# A minibinder for a DUF861 domain-containing protein

One lysine stands out on the target, a DUF861 domain-containing protein from Gammaproteobacteria: it projects from a helix into a site otherwise made of strands and loops. Every structure and outcome described here comes from computational prediction, not from measurement.

Target sequence: MTQIVKLDPRQADWQSYPTPEEKQISGPVPQRIANLYSDPTQQFHVGFWGSEAGSWKVTYTEHEYCQLLEGLVELEDHQGTIIRITAGEHFVIPAGFQGIWRTLQPCQKVYVIFEPA

Starting minibinder, 93 residues: MLFQDLPKEARKKARKKVRKEAKKLLDSGKAKRGPFTFTVEADGNTYDFKKRIRYFPNYHDAPFASTRAAIRINGSSTPIVVSFGVVLDADDQ

Here is the predicted structure of the unmutated complex.
Amino acid sequence: MTQIVKLDPRQADWQSYPTPEEKQISGPVPQRIANLYSDPTQQFHVGFWGSEAGSWKVTYTEHEYCQLLEGLVELEDHQGTIIRITAGEHFVIPAGFQGIWRTLQPCQKVYVIFEPA
Amino acid sequence: MLFQDLPKEARKKARKKVRKEAKKLLDSGKAKRGPFTFTVEADGNTYDFKKRIRYFPNYHDAPFASTRAAIRINGSSTPIVVSFGVVLDADDQ
């Protein structure tokens, strides 16, 4: 039966985890995630993610739409270009992006992921 | 019904089962397709899961298994379909 999935971070199944050792810059920054929907092919995913303040290296293999719900974040690419994102703003991280994620104030975002086959 | 509507103990047990299977996928280097079934018992109920797992080694900077499962509660003839994800290195809560 196909049903509409309502997204509410206060009713989500959150899991916490530290930043993987090999990606750490400022130490094992606590992150958390709650994936609420995956389509039958498991290529389309929707959920919530957040972190405490800190920074780490990122590599994206999927296209990801995000809206920052709380906090303040910067994304830096390999050329040193910094994009600052404040609560309420929307952004897309395209597949292939490599750089640094900096959480400047503890944050939470909604995400929509498309993973190429 | 969503996965988060299940009792907390049922969710914890289900995540542990998926975590074990995803570890096998990590060791093999391949995404597992096809039925993976398991049973958990919580709060006097039996939950039977039939699902597929897809493993992502770098999903949000963690090894992550996404899961879409058909659930039968106490042998119900009508399964409920839920989606959830499991972080392999998550804290045990």

That lysine, target K23, meets the binder loop running from N58 to A62. Elsewhere, the binder's fourth strand and tail follow target Q15 to Y17, and its N-terminal loop and first helix gather around target D13. Each variant is built on and compared with the baseline, meaning the best design so far. All substitutions are in the binder.

## The tail beside the target strand

D89N comes out ahead of the starting design in the prediction. Position 89 lies in the tail, where aspartate and asparagine alike only graze target Y17 and P18, so the contacts do not explain the gain. Shedding a charge beside these largely nonpolar rings may help. N89 is carried forward.

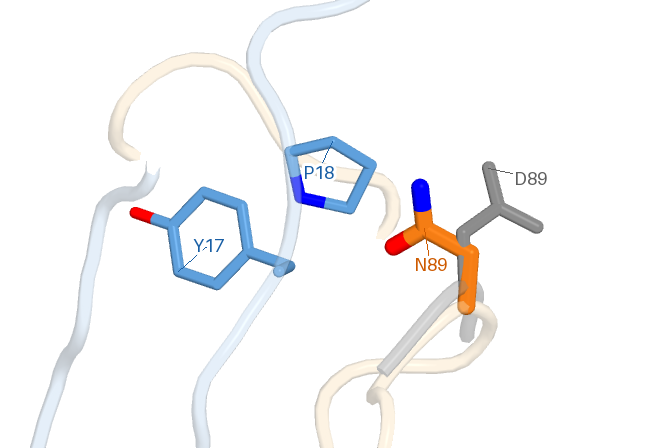
D89N beside target Y17 and P18, with the old side chain in gray, the new one in orange and target residues in blue. These views use one predicted model apiece and draw its polar contacts as dashes; a bond that most other predictions lack is treated as absent in the text.

D91Y scores far below the new baseline. Further along the tail, D91 rests against target S16 and shares a backbone-to-backbone hydrogen bond with it. Tyrosine could in principle keep that bond, but this variant cannot be placed reliably on the target, leaving the cause of the drop unclear.

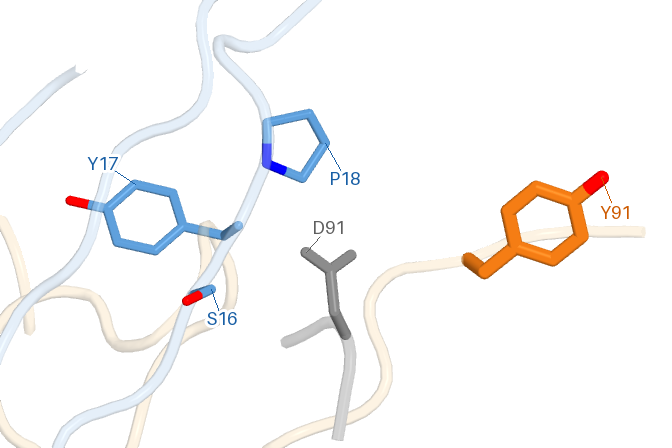
D91Y overlaid on the earlier design's pose, with target S16, Y17 and P18.

## The central loop and the N-terminal region

Together, R54Q and D61I fall far behind in the prediction. R54, on the second strand, lies against target Q42 and hydrogen-bonds to its backbone. D61, in the central loop, forms a salt bridge with target K23, hydrogen-bonds to Q31 and W56, and touches P20. Glutamine is shorter than arginine, and isoleucine offers no polar side-chain atoms. No dependable binding arrangement emerges, and either substitution could be responsible.

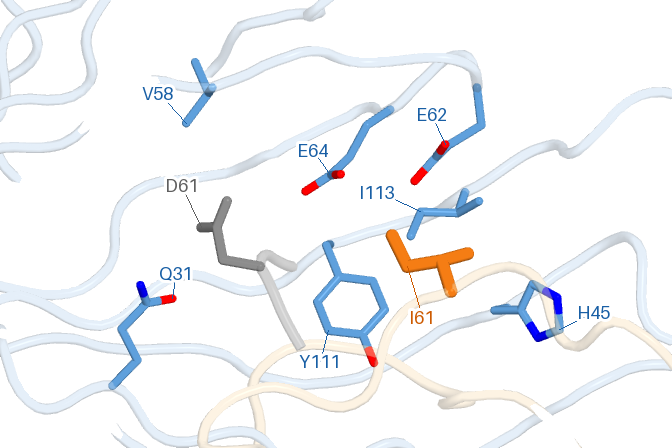
D61I overlaid on the earlier design's pose, with target residues including Q31, H45, E64 and Y111.

N58D also scores far below the baseline. In the central loop, N58 hydrogen-bonds to target K23. Aspartate might seem a natural partner for lysine, yet the modelled binder loses its well-defined position. The loop may need the amide's hydrogen-bond donor, or may tolerate another negative charge near binder D61 poorly.

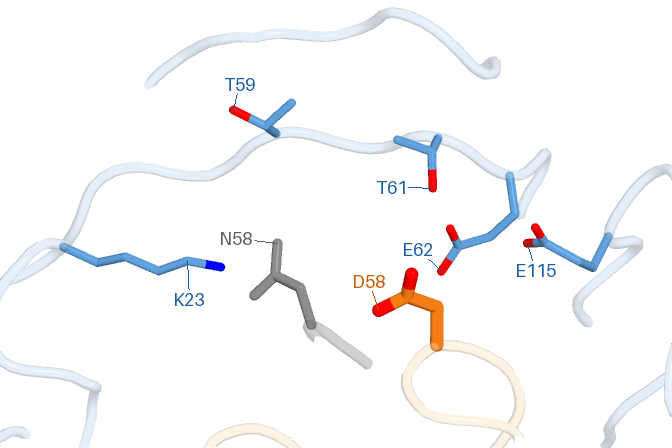
N58D overlaid on the earlier design's pose, with target K23, T59, T61, E62 and E115.

With F3A, the design comes out far behind. F3, in the N-terminal loop, lies against target D13, which also forms salt bridges with binder R11 and R15. Cutting the ring back to a methyl group leaves the binder's placement uncertain, suggesting that its bulk supports this patch or the binder's own fold.

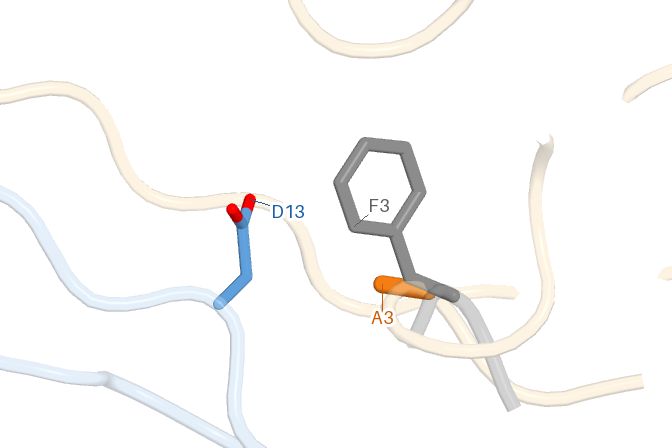
F3A beside target D13.

Combining N58D and D91Y gives a variant that scores far below the baseline. The substitutions alter the partners of target K23 and S16 at once and, as with each alone, no trustworthy complex results. Neither compensates for the other.

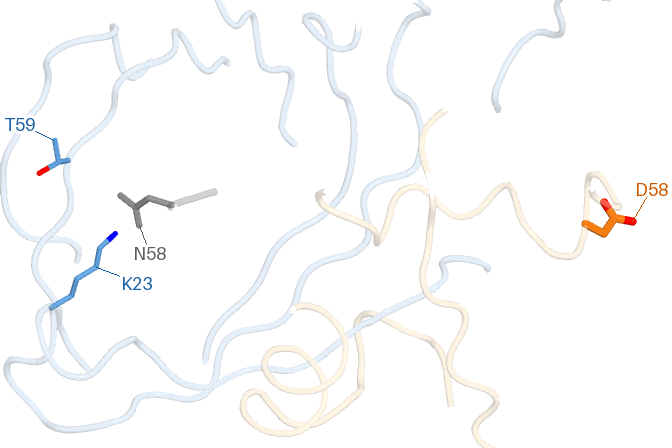
N58D in the paired variant, overlaid on the earlier design's pose with target K23 and T59.

D61L lands far behind in the prediction. Leucine branches much as aspartate does, but cannot supply the salt bridge to target K23 or the hydrogen bonds to Q31 and W56. The binder finds no convincing position, which suggests that shape alone is insufficient here.

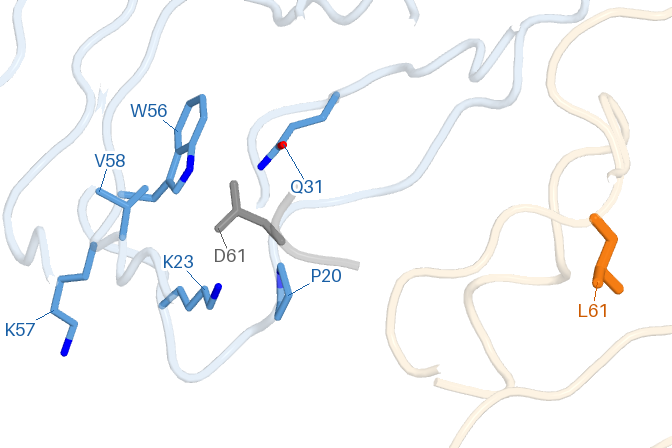
D61L overlaid on the earlier design's pose, with target residues including P20, K23, Q31 and W56.

D61W likewise scores far below the baseline. An indole might in principle stack with target W56, but the prediction offers no reliable complex to support that. Losing the carboxylate's polar bonds is a likely cost, perhaps compounded by the much larger side chain.

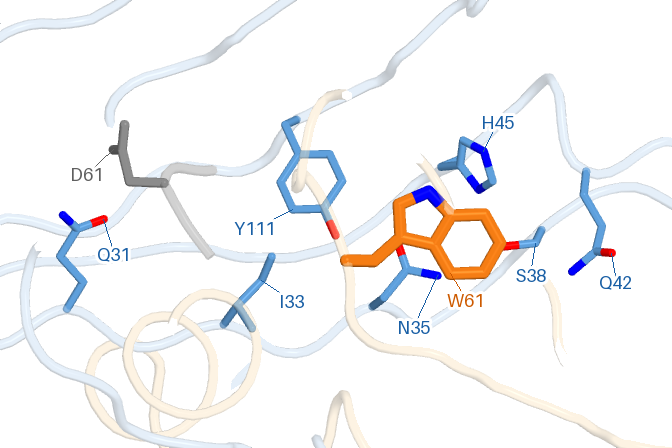
D61W overlaid on the earlier design's pose, with target residues including Q31, I33, N35 and Y111.

The pair R19K and I53E comes out far behind. R19, on the first helix, only brushes target Q15, and I53, on the second strand, has similarly little contact with target Q42. Such marginal contacts do not explain why the variant's placement becomes uncertain. A charge replacing a hydrophobic strand residue could disturb the fold, but the two effects are not separated.

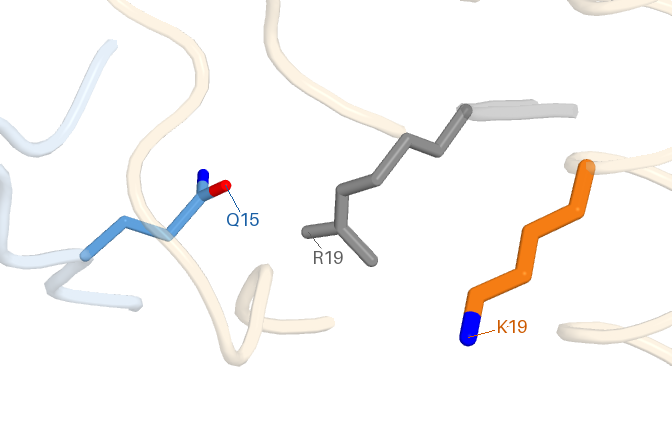
R19K overlaid on the earlier design's pose, with target Q15.

D61T scores far below the baseline. Threonine keeps a hydrogen bond to target Q31 and still touches W56, but loses the K23 salt bridge, the W56 hydrogen bond and the P20 contact. Neighbouring binder H60 also stops packing against target E64. Since every replacement tried at position 61 removes the negative charge, the carboxylate is probably what suits this spot. The baseline still carries only D89N.

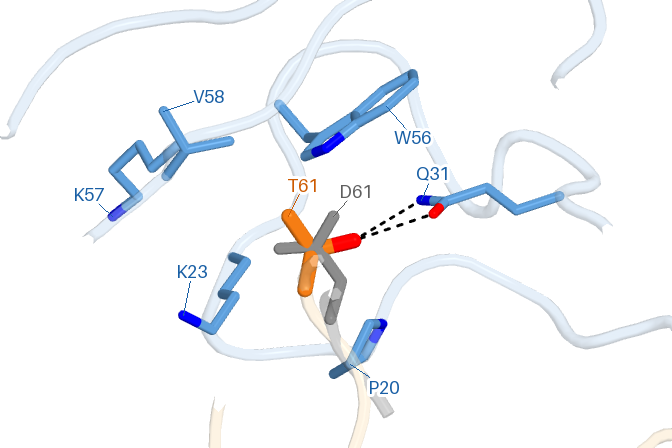
D61T among target P20, K23, Q31, W56, K57 and V58.

## The helix, tail and fourth strand

L26R with D91Y comes out far ahead in the prediction. Y91 preserves the backbone hydrogen bond to target S16 and extends its packing from S16 to Y17 and P18, whose rings suit an aromatic partner. Binder R54 also gains a hydrogen bond to the backbone of target P116. Position 26, on the first helix, has no persistent contact with the target as either leucine or arginine.

D91Y alone scores far below the same baseline, so the tyrosine's packing cannot be the whole explanation. L26R may act indirectly, through the binder's fold, but it is not tested alone. Both substitutions join N89 in the baseline.

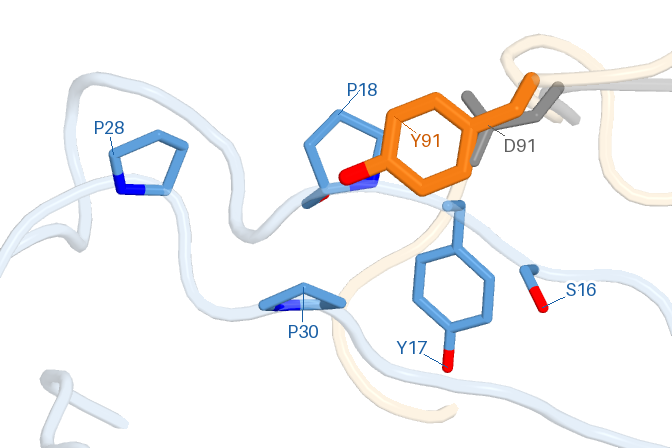
D91Y with target S16, Y17, P18, P28 and P30.

V87W drops far below this baseline. On the fourth strand, V87 makes a backbone hydrogen bond to target Q15 and fits against Q15 and Y17. Valine is compact and favors strands. Tryptophan leaves the complex poorly defined, plausibly because it is too large for a place where the chains run so close.

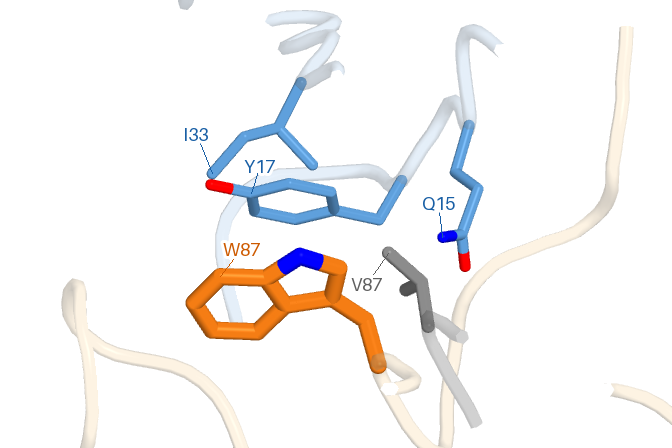
V87W with target Q15, Y17 and I33.

## The middle strands and the loop between them

F64N comes out far behind in the prediction. F64, on the third strand, presses against target N35. Although asparagine could pair with that amide, the variant has no clear seat on the target. The broad, nonpolar ring may be needed for packing or for supporting the adjacent central loop.

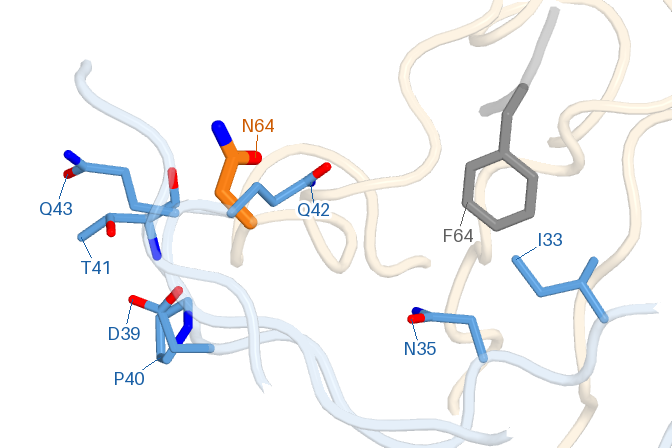
F64N overlaid on the earlier design's pose, with target I33, N35 and D39 to Q43.

K51A scores above the baseline. Neither lysine nor alanine at this second-strand position engages the target consistently. The contacts change instead at binder S66, which gains a hydrogen bond to target S38 and now bonds to target Q42 through its backbone instead of its side chain. Trimming the lysine may let the sheet settle differently against the target. A51 is carried forward.

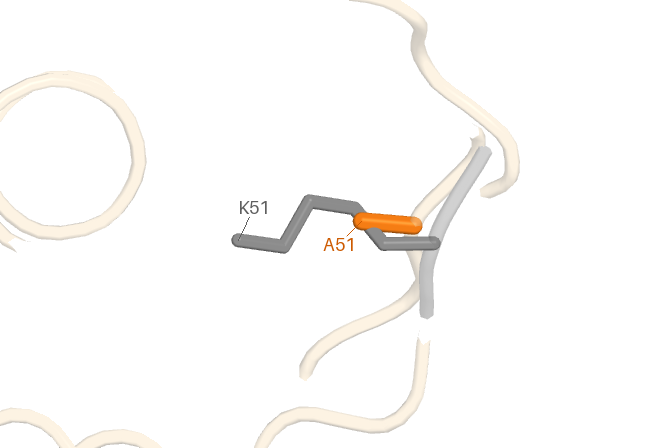
K51A, with no target residue close enough to be drawn.

F64R puts the design far behind the updated baseline. Arginine only skims target N35, where phenylalanine packs against it. Distant contacts disappear too: binder F3 with target D13, binder Q4 with target Q11, and the hydrogen bond from binder N58 to the backbone of target T59. Alongside F64N, this suggests that the ring helps position the wider interface in a way neither polar replacement can.

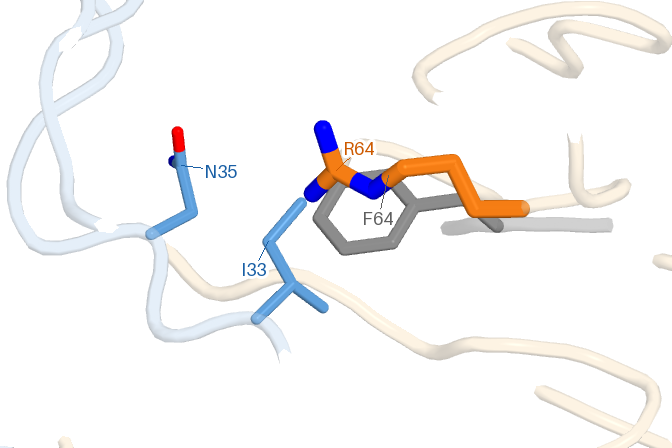
F64R beside target I33 and N35.

Y59F scores about level with the baseline. In the central loop, phenylalanine retains the ring's packing against target I33, H45, Y111 and I113. The hydrogen bond to target N35 leaves with the hydroxyl, while binder H60 gains one to target K109. The hydroxyl may contribute little, or the new bond may offset its loss. The baseline keeps Y59.

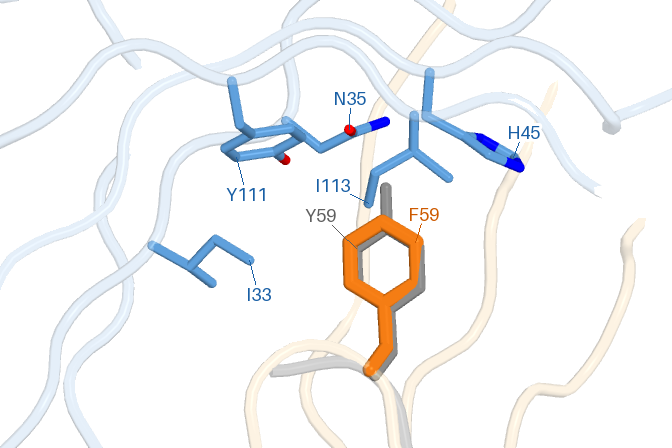
Y59F among target I33, N35, H45, Y111 and I113.

## The whole interface

The best design carries L26R, K51A, D89N and D91Y. It scores far above the starting design, and its interface is predicted with confidence.

Final sequence: MLFQDLPKEARKKARKKVRKEAKKLRDSGKAKRGPFTFTVEADGNTYDFKARIRYFPNYHDAPFASTRAAIRINGSSTPIVVSFGVVLNAYDQ

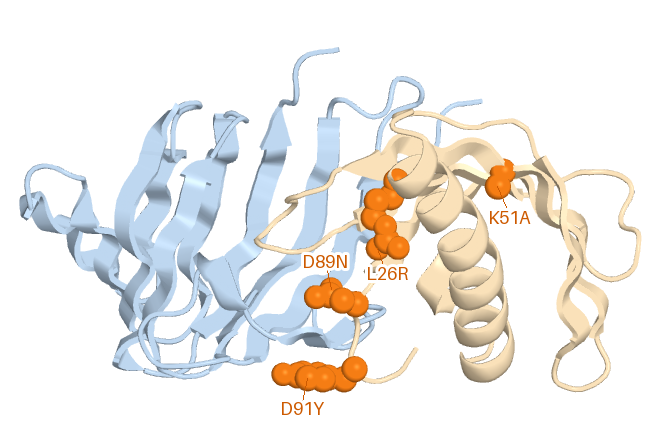
The whole final complex, with the target in pale blue, the binder in pale orange and side chains that differ from the start as orange spheres.

In the binder's central loop, the predictions favor specific polar chemistry: aspartate at 61 for target K23, Q31 and W56, and a neutral amide at 58 for target K23 and the T59 backbone. Position 59 accepts tyrosine or phenylalanine against the patch around target I33 and Y111. Binder H60 bonds to target E64, and binder R11 and R15 pair with target D13, although no substitution tests their importance.

Around that loop, the predictions favor phenylalanine at binder positions 3 and 64, compact valine at 87, and asparagine over aspartate at 89. Tyrosine at 91 covers target S16 to P18, but is favored only in the company of R26. That pairing and the gain from alanine at 51 suggest that positions without direct target contact also shape predicted binding.

The predictions argue against removing the charge at 61, making 58 acidic, trimming the ring at 3, putting a polar side chain at 64, or crowding the target strand with a bulky residue at 87.